# Mutating a Nanobody Against a Gamma-Glutamylcyclotransferase-Like Protein

A tryptophan on a target loop, with a tyrosine beside it, offers a binder a broad aromatic surface. The target is a gamma-glutamylcyclotransferase AIG2-like domain-containing protein from Flavobacteriales, possibly represented here by a single domain, and the binder is a nanobody. Every structure and binding outcome described here is computed rather than measured.

Target sequence: MIHYLFVYGTLLKDANNDMSKFLASQSECIGQGYFKGKLYQVSWYPGAIVSDKSSEKVYGSIFKLKDAETVFNVLDEYEGIGEQYPKPHLFKKEQIIAFLEDGSSIEASVYVYNREIKGLNRVESGDFLSTMN

Starting nanobody: QLQLVESGGGLVQPGGSLRLSCEASGFTFSRYWMAWYRQAPGKQRELVAFIRGSRFADYADSVKGRFTISRDNAKNTVYLQMNSLRPEDTAIYYCAKDDLSGNGPPYEYWGKGTPVTVSS

In silico complex, binder last:
């Protein structure tokens, strides 16, 4: 079964950190796109929610995974998912429909924010990289 | 009582090195993500380095390759090794804890800071 990963946050920022290098070694970027959702500034990192009722979009990159189980095990640790962390975990993995620039769509996994959004600032552009300086 | 106490700052020449320490107390240190921020006079506080769990480090572009964040859970301490220091690194450096314990957004708790001056 082929697995795709949608990335919209800090993993896009720095190609040279260990986690970005790990992802690059275990995947192929197949393009850029969006899913229907809303993007928030959680801390120095963003968090998205899925929202199919809104015209809002969360922009990012889609990766075809070589070994999905291995990648997801490492990403769960990176995203603060595990028994050492209180529940609800900060992020959760969900399935979404990603819309690519060529007009095609693909089912992908995404790590979305899993806690209360009240009081968080919206990133109205939906594009985390556009907020960085 | 939660406390974050930074130390190791001082005056250093350009090209020099410093190692900052932050001792934590009043919480279960190993369960939390830790960060270093800095604030120069008249500037906003900015992220310098961040460590998720025990091993996933991330850095601001301006310090990448020169600074290394690490932690020692047995000593409840997070470190920032700063090499090849530049005048632009002059700031008060703050240790921060990203509180993952609640059902809402994480809270950042700050230490008092340790000043670093890079000047000839």
């Amino acid at each position: 079964m082929i697995h795709y990963l949608f990335v919209y946050g800090t993993l896009l920022k720095d190609a040279n950190n260990d986690m970005s290098k790990f992802l690059a070694s275990q995947s192929e970027c197949i393009g850029q796109g969006y899913f229907k959702g809303k993007l928030y500034q959680v801390s120095w990192y963003p968090g998205a929610i899925v929202s199919d009722k809104s015209s809002e979009k969360v922009y990012g990159s889609i990766f075809k995974l070589k070994d999905a189980e291995t990648v997801f095990n490492v990403l769960d640790e990176y995203e603060g998912i595990g028994e050492q962390y209180p529940k609800p975990h900060l992020f959760k993995k969900e399935q979404i429909i990603a819309f690519l620039e060529d007009g095609s769509s693909i089912e992908a996994s995404v790590y979305v924010y899993n806690r209360e959004i009240k009081g968080l600032n919206r990133v109205e552009s939906g594009d985390f990289l556009s907020t960085m300086n | 009582q939660l406390q974050l106490v930074e130390s190791g700052g001082g005056l250093v020449q350009p090209g020099g090195s410093l190692r900052l320490s932050c001792e934590a107390s009043g919480f279960t240190f190993s369960r939390y993500w830790m960060a270093w921020y800095r604030q120069a006079p008249g500037k906003q506080r900015e992220l310098v380095a961040f460590i998720r769990g025990s091993r996933f480090a991330d850095y601001a572009d301006s310090v990448k390759g020169r600074f290394t964040i690490s932690r020692d859970n047995a000593k409840n301490t997070v470190y920032l090794q700063m090499n090849s220091l530049r005048p632009e690194d002059t700031a008060i450096y703050y240790c921060a804890k990203d509180d993952l314990s609640g059902n809402g957004p994480p809270y950042e708790y700050w230490g008092k800071g340790t000043p670093v001056t890079v000047s000839s």

Numbering runs sequentially along each chain, without an antibody scheme. Each mutant is compared with the parent sequence, the best design up to that point.

## F50L

Binder Phe50, in the second binding loop (CDR2), rests against target Trp44. The F50L mutation is thought to leave the nanobody far less able to bind. No reliable binding pose emerges, which suggests that leucine cannot replace the contact between aromatic rings.

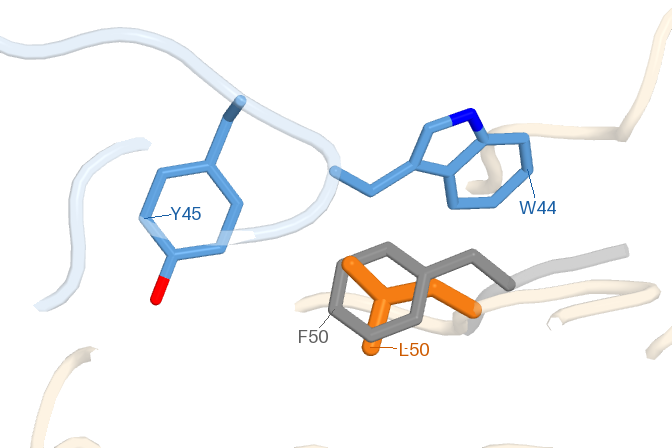
F50L beside target Trp44 and Tyr45, with the old side chain gray, the new one orange and target residues blue. Each close-up shows one of several predicted models, with close polar atoms joined by dashes; the description keeps to bonds found in a majority of the models.

## W33R and G102D

Binder Trp33, in CDR1, lies against target Tyr45, Glu79, Gly80, Tyr85 and Leu90 and hydrogen-bonds to Tyr85. Gly102, in CDR3, grazes target Arg115. The predicted effect of W33R with G102D is strongly negative, and the mutant has no dependable placement. Losing the broad indole ring is a plausible cause, although the two mutations cannot be separated.

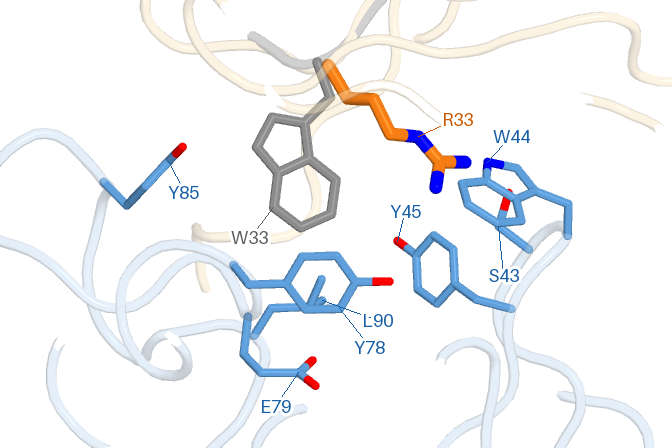
W33R laid onto the parent pose, near target Tyr45, Glu79, Tyr85 and Leu90.

## W33Y and L100G

W33Y puts a smaller ring where Trp33 meets target Tyr45 and Leu90. L100G removes a CDR3 side chain that touches target Tyr85, at a residue whose backbone hydrogen-bonds to target Arg115. With both, the modelled complex seems much more loosely bound. Its geometry is uncertain, but either mutation could cost nonpolar contact.

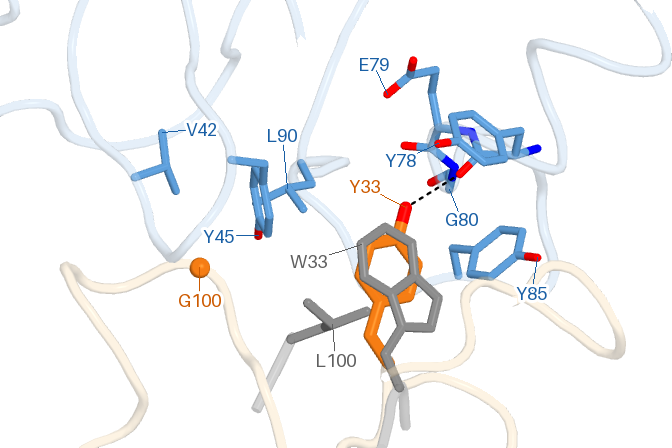
W33Y and L100G among target Tyr45, Glu79, Tyr85 and Leu90.

## L100M

Here only Leu100, the neighbor of target Tyr85, is mutated. Within the binder, L100M decreases predicted affinity, and the new contacts cannot be assigned. Branched leucine may fit this surface better than the more flexible methionine.

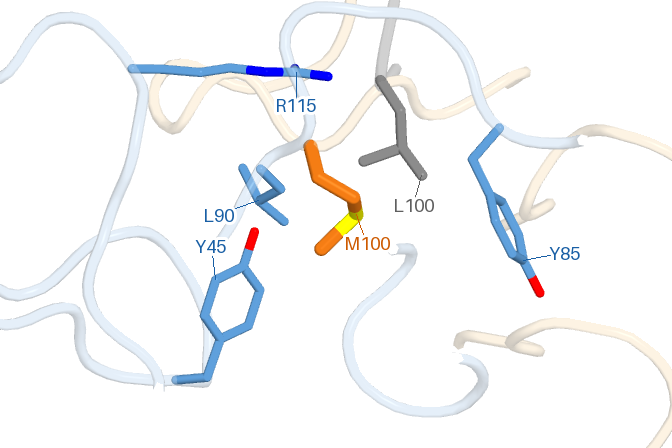
L100M near target Tyr45, Tyr85, Leu90 and Arg115.

## G102I and G104W

Both CDR3 glycines make only glancing contact, Gly102 with target Arg115 and Gly104 with target Tyr113, Arg115 and Glu116. The mutant carrying G102I and G104W is expected to be less able to bind. It finds no convincing pose, perhaps because added bulk crowds the target or restricts the turn of the loop.

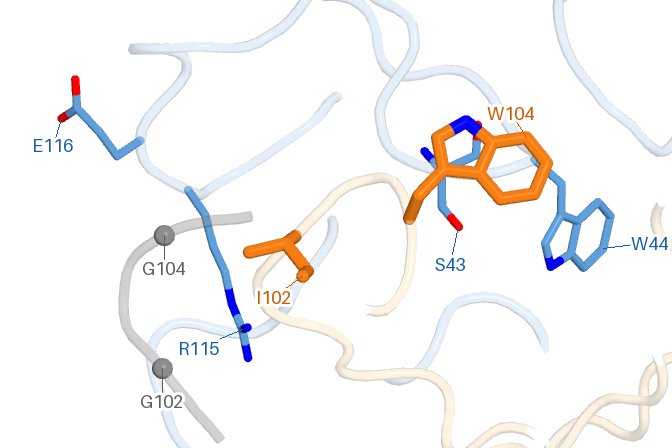
G104W and G102I laid onto the parent pose, with target Ser43, Trp44, Arg115 and Glu116.

## N103E

Binder Asn103, in CDR3, shares a backbone-to-backbone hydrogen bond with target Glu116. The computed effect of N103E on binding is positive. Glu103 gives up that bond and leans on target Pro88, while binder Asp58 gains a hydrogen bond to target Asn17. The longer side chain may reach the proline ring more easily. N103E joins the parent sequence.

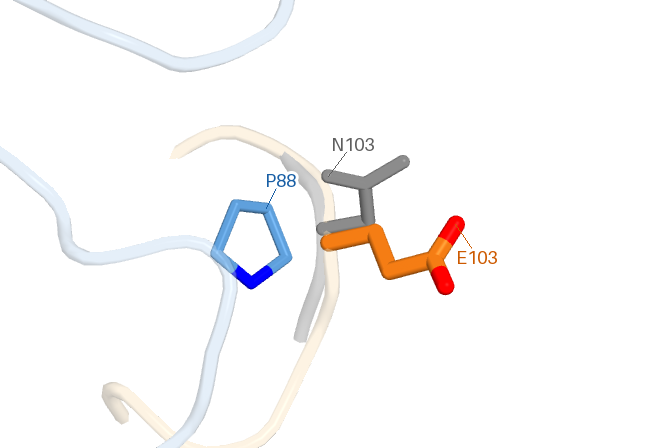
N103E beside target Pro88.

## R31N and R55G

Arg31, in CDR1, hydrogen-bonds to the backbone of target Gln84 and contacts target Pro86. Arg55, in CDR2, forms a salt bridge with target Glu77. With R31N and R55G, the predicted complex seems far more loosely bound, and its arrangement is unresolved. Removing positive charge near an acidic part of the target probably hurts, but neither arginine is tested alone.

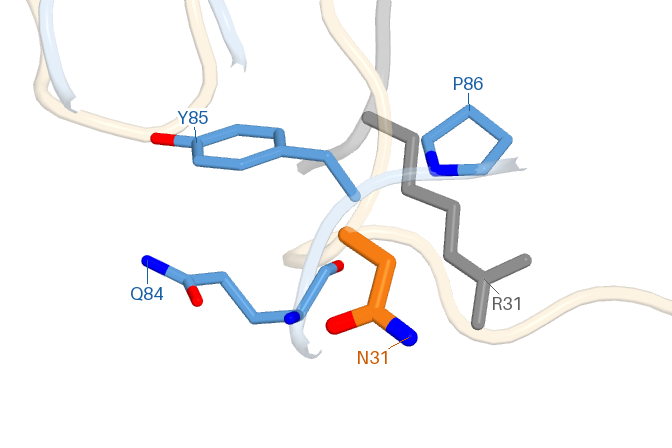
R31N near target Gln84, Tyr85 and Pro86.

## Y32P

Tyr32, in CDR1, has no consistent contact with the target. The Y32P mutation sharply decreases the binder's predicted affinity and leaves no trustworthy pose. Direct contacts do not explain this result.

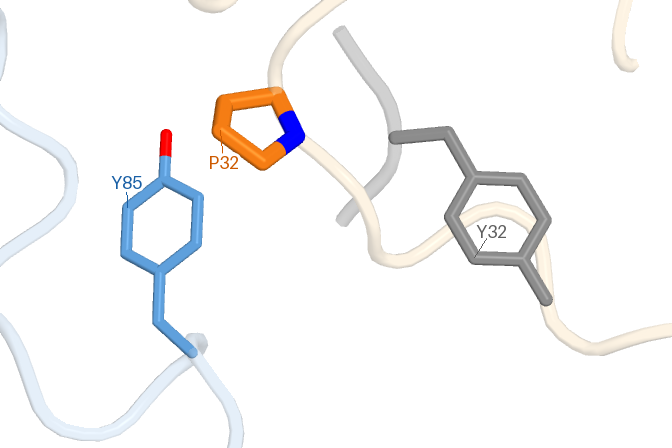
Y32P laid onto the parent pose, near target Tyr85.

## W33Y and G102Y

Binder Trp33 now sits against target Tyr45, Glu79, Gly80 and Leu90, while binder Gly102 still skims target Arg115. Together, W33Y and G102Y are predicted to leave the nanobody much less able to bind. No clear pose results. All three mutants that replace Trp33 fare badly, which points to a need for tryptophan, although each carries a second mutation.

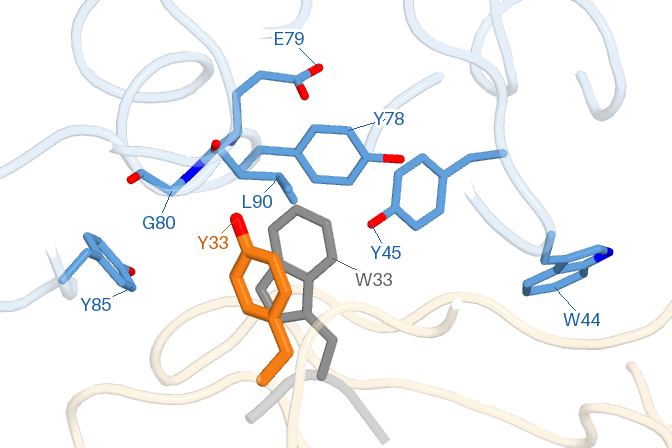
W33Y among target Tyr45, Glu79, Gly80 and Leu90.

## M34F and L100D

Met34, in CDR1, makes no lasting target contact. Binder Leu100 touches target Tyr85 and Pro86 and keeps its backbone bond to target Arg115. The modelled effect of M34F with L100D is strongly negative, and the nanobody cannot be placed reliably. A carboxylate probably suits those rings poorly, though Phe34 could also disturb the nanobody's own packing.

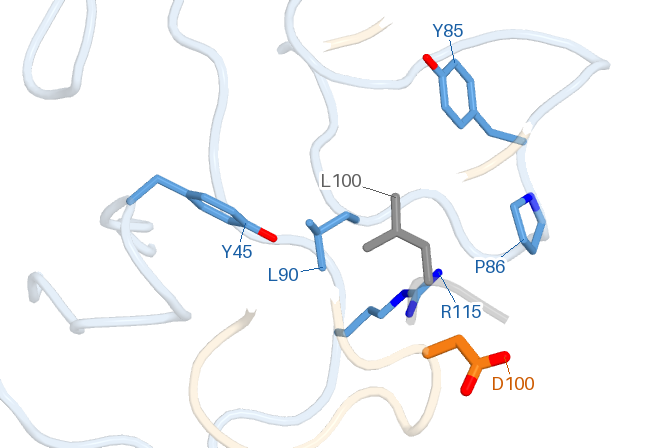
L100D laid onto the parent pose, near target Tyr85, Pro86 and Arg115.

## D98E and E103P

In CDR3, Asp98 hydrogen-bonds to target Ser43 and Tyr45, and Glu103 rests on target Pro88. With D98E and E103P, the modelled complex seems more tightly bound.

Glu98 keeps those hydrogen bonds and also presses against target Trp44 and Tyr45, so its extra methylene group appears to add packing while preserving the polar contacts. Pro103 stays on target Pro88, while binder Arg31 loses its bond to target Gln84. Both mutations enter the parent sequence, though this comparison cannot divide the credit between them.

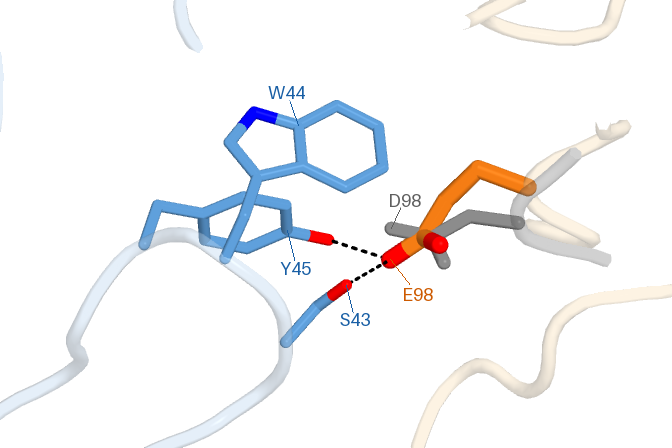
D98E beside target Ser43, Trp44 and Tyr45.

## G102N and P103E

The backbone of binder Gly102 now hydrogen-bonds to target Arg115, and binder Pro103 contacts target Pro88. Combining G102N and P103E greatly decreases computed affinity.

Asn102 only brushes target Pro88, Arg115 and Glu116, Glu103 has no stable partner, and binder Leu100 loses contact with target Tyr85. The loop seems to shift. Because glutamate has already served well at position 103, the loss of glycine is the likelier cause, though it is not isolated.

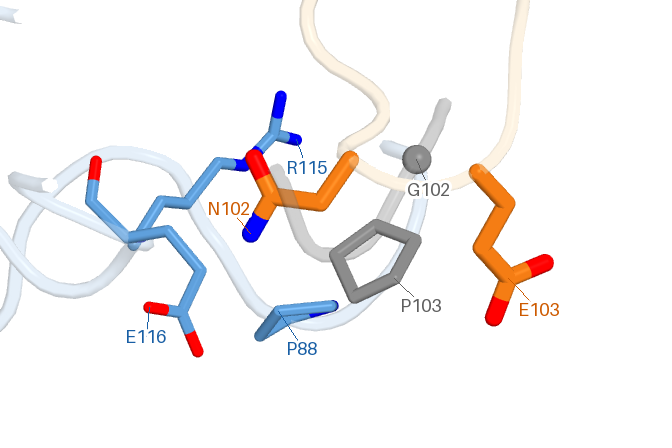
P103E and G102N near target Pro88, Arg115 and Glu116, with the old binder laid onto the new pose.

## E98D

E98D shortens binder Glu98, which hydrogen-bonds to target Ser43 and Tyr45 and lies against target Trp44 and Tyr45. This reversion is expected to leave the nanobody far less able to bind. Asp98 retains only the hydrogen bond to Tyr45. Since the charge is the same and nothing else is mutated, glutamate's reach is probably what matters in this sequence.

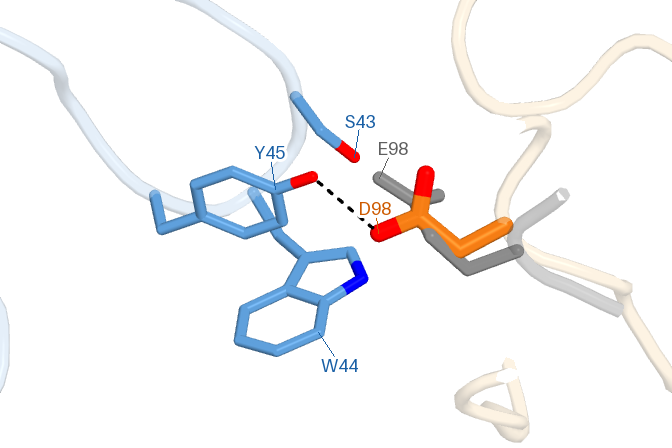
E98D beside target Ser43, Trp44 and Tyr45.

## P103E and E108I

In CDR3, Pro103 touches target Pro88 and Glu108 touches target Trp44. The predicted effect of P103E with E108I is positive.

Glu103 keeps the Pro88 contact and forms a backbone hydrogen bond with target Glu116, although their negative charges lie close. Ile108 merely grazes target Ser43. Elsewhere, binder Phe50, Asp58 and Ser101 gain contacts with target Tyr45, Trp44 and Pro86, respectively. The benefit may come from a resettling of the whole interface and cannot be assigned to either mutation. Both pass into the parent sequence.

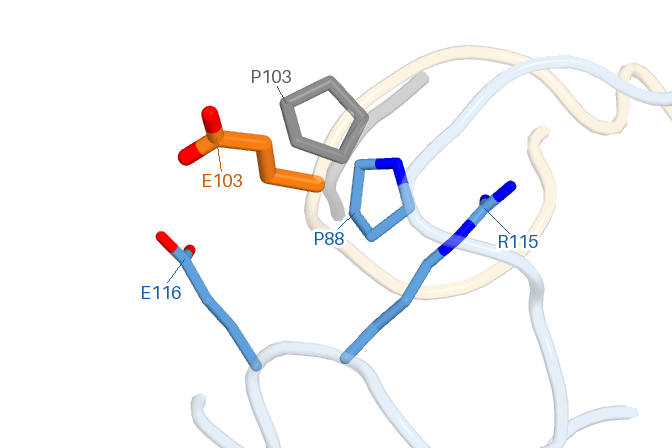
P103E near target Pro88, Arg115 and Glu116.

## Y32P

Binder Tyr32 still lacks a regular partner on the target. With Y32P, the modelled complex seems about as tightly bound as before, and Pro32 makes no persistent contact either. The contrast with its earlier large penalty suggests that the effect depends on the surrounding sequence, in a way the contacts do not reveal. The parent sequence keeps Tyr32.

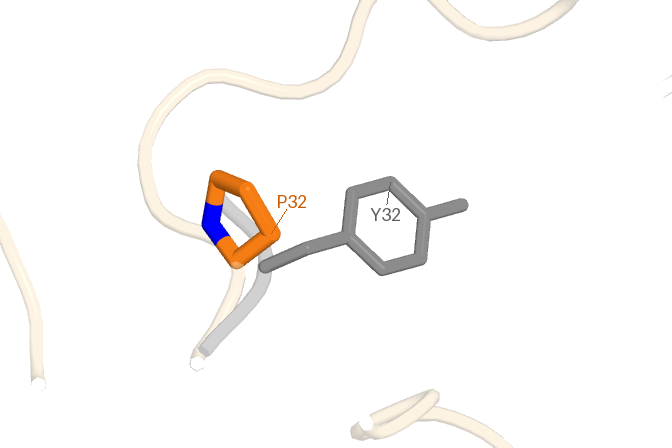
Y32P, with no target residue close enough to be drawn.

## The design with D98E, N103E and E108I

The best design differs from the start by D98E, N103E and E108I, all in CDR3. It is predicted to bind far better than the starting nanobody, with moderate confidence in the modelled interface.

Final nanobody: QLQLVESGGGLVQPGGSLRLSCEASGFTFSRYWMAWYRQAPGKQRELVAFIRGSRFADYADSVKGRFTISRDNAKNTVYLQMNSLRPEDTAIYYCAKEDLSGEGPPYIYWGKGTPVTVSS

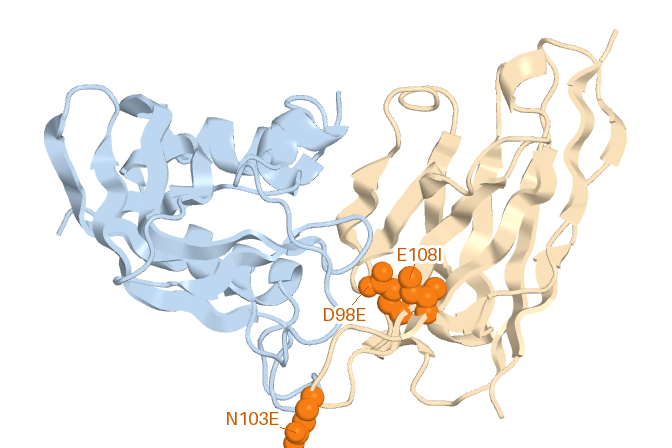
The whole final complex, with the target pale blue, the binder pale orange and the side chains changed by D98E, N103E and E108I as orange spheres.

## What this target wants from a binder

The predictions favor close packing around target Trp44 and Tyr45. Single mutations support an aromatic ring at binder position 50, glutamate over aspartate at 98, and leucine over methionine at 100, beside target Tyr85. Paired mutations suggest keeping the broad ring of binder Trp33 and, less specifically, arginine at 31 or 55.

In the final model, CDR2 also engages the target's helical residues: binder Arg55 pairs with Glu77, Arg52 hydrogen-bonds to Thr10 and Tyr78, and Phe56 covers Met19, Val74, Glu77 and Tyr78. Positions 52 and 56 remain untested.

Along CDR3, the predictions favor a backbone that can hydrogen-bond to target Arg115 and Glu116, with glycines at 102 and 104 and glutamate or proline at 103 against target Pro88. Isoleucine is accommodated at 108, though its own contribution is unknown. The changes to avoid, on this computed evidence, are shrinking the aromatic anchors, shortening Glu98, replacing Leu100 and adding side chains to those glycines.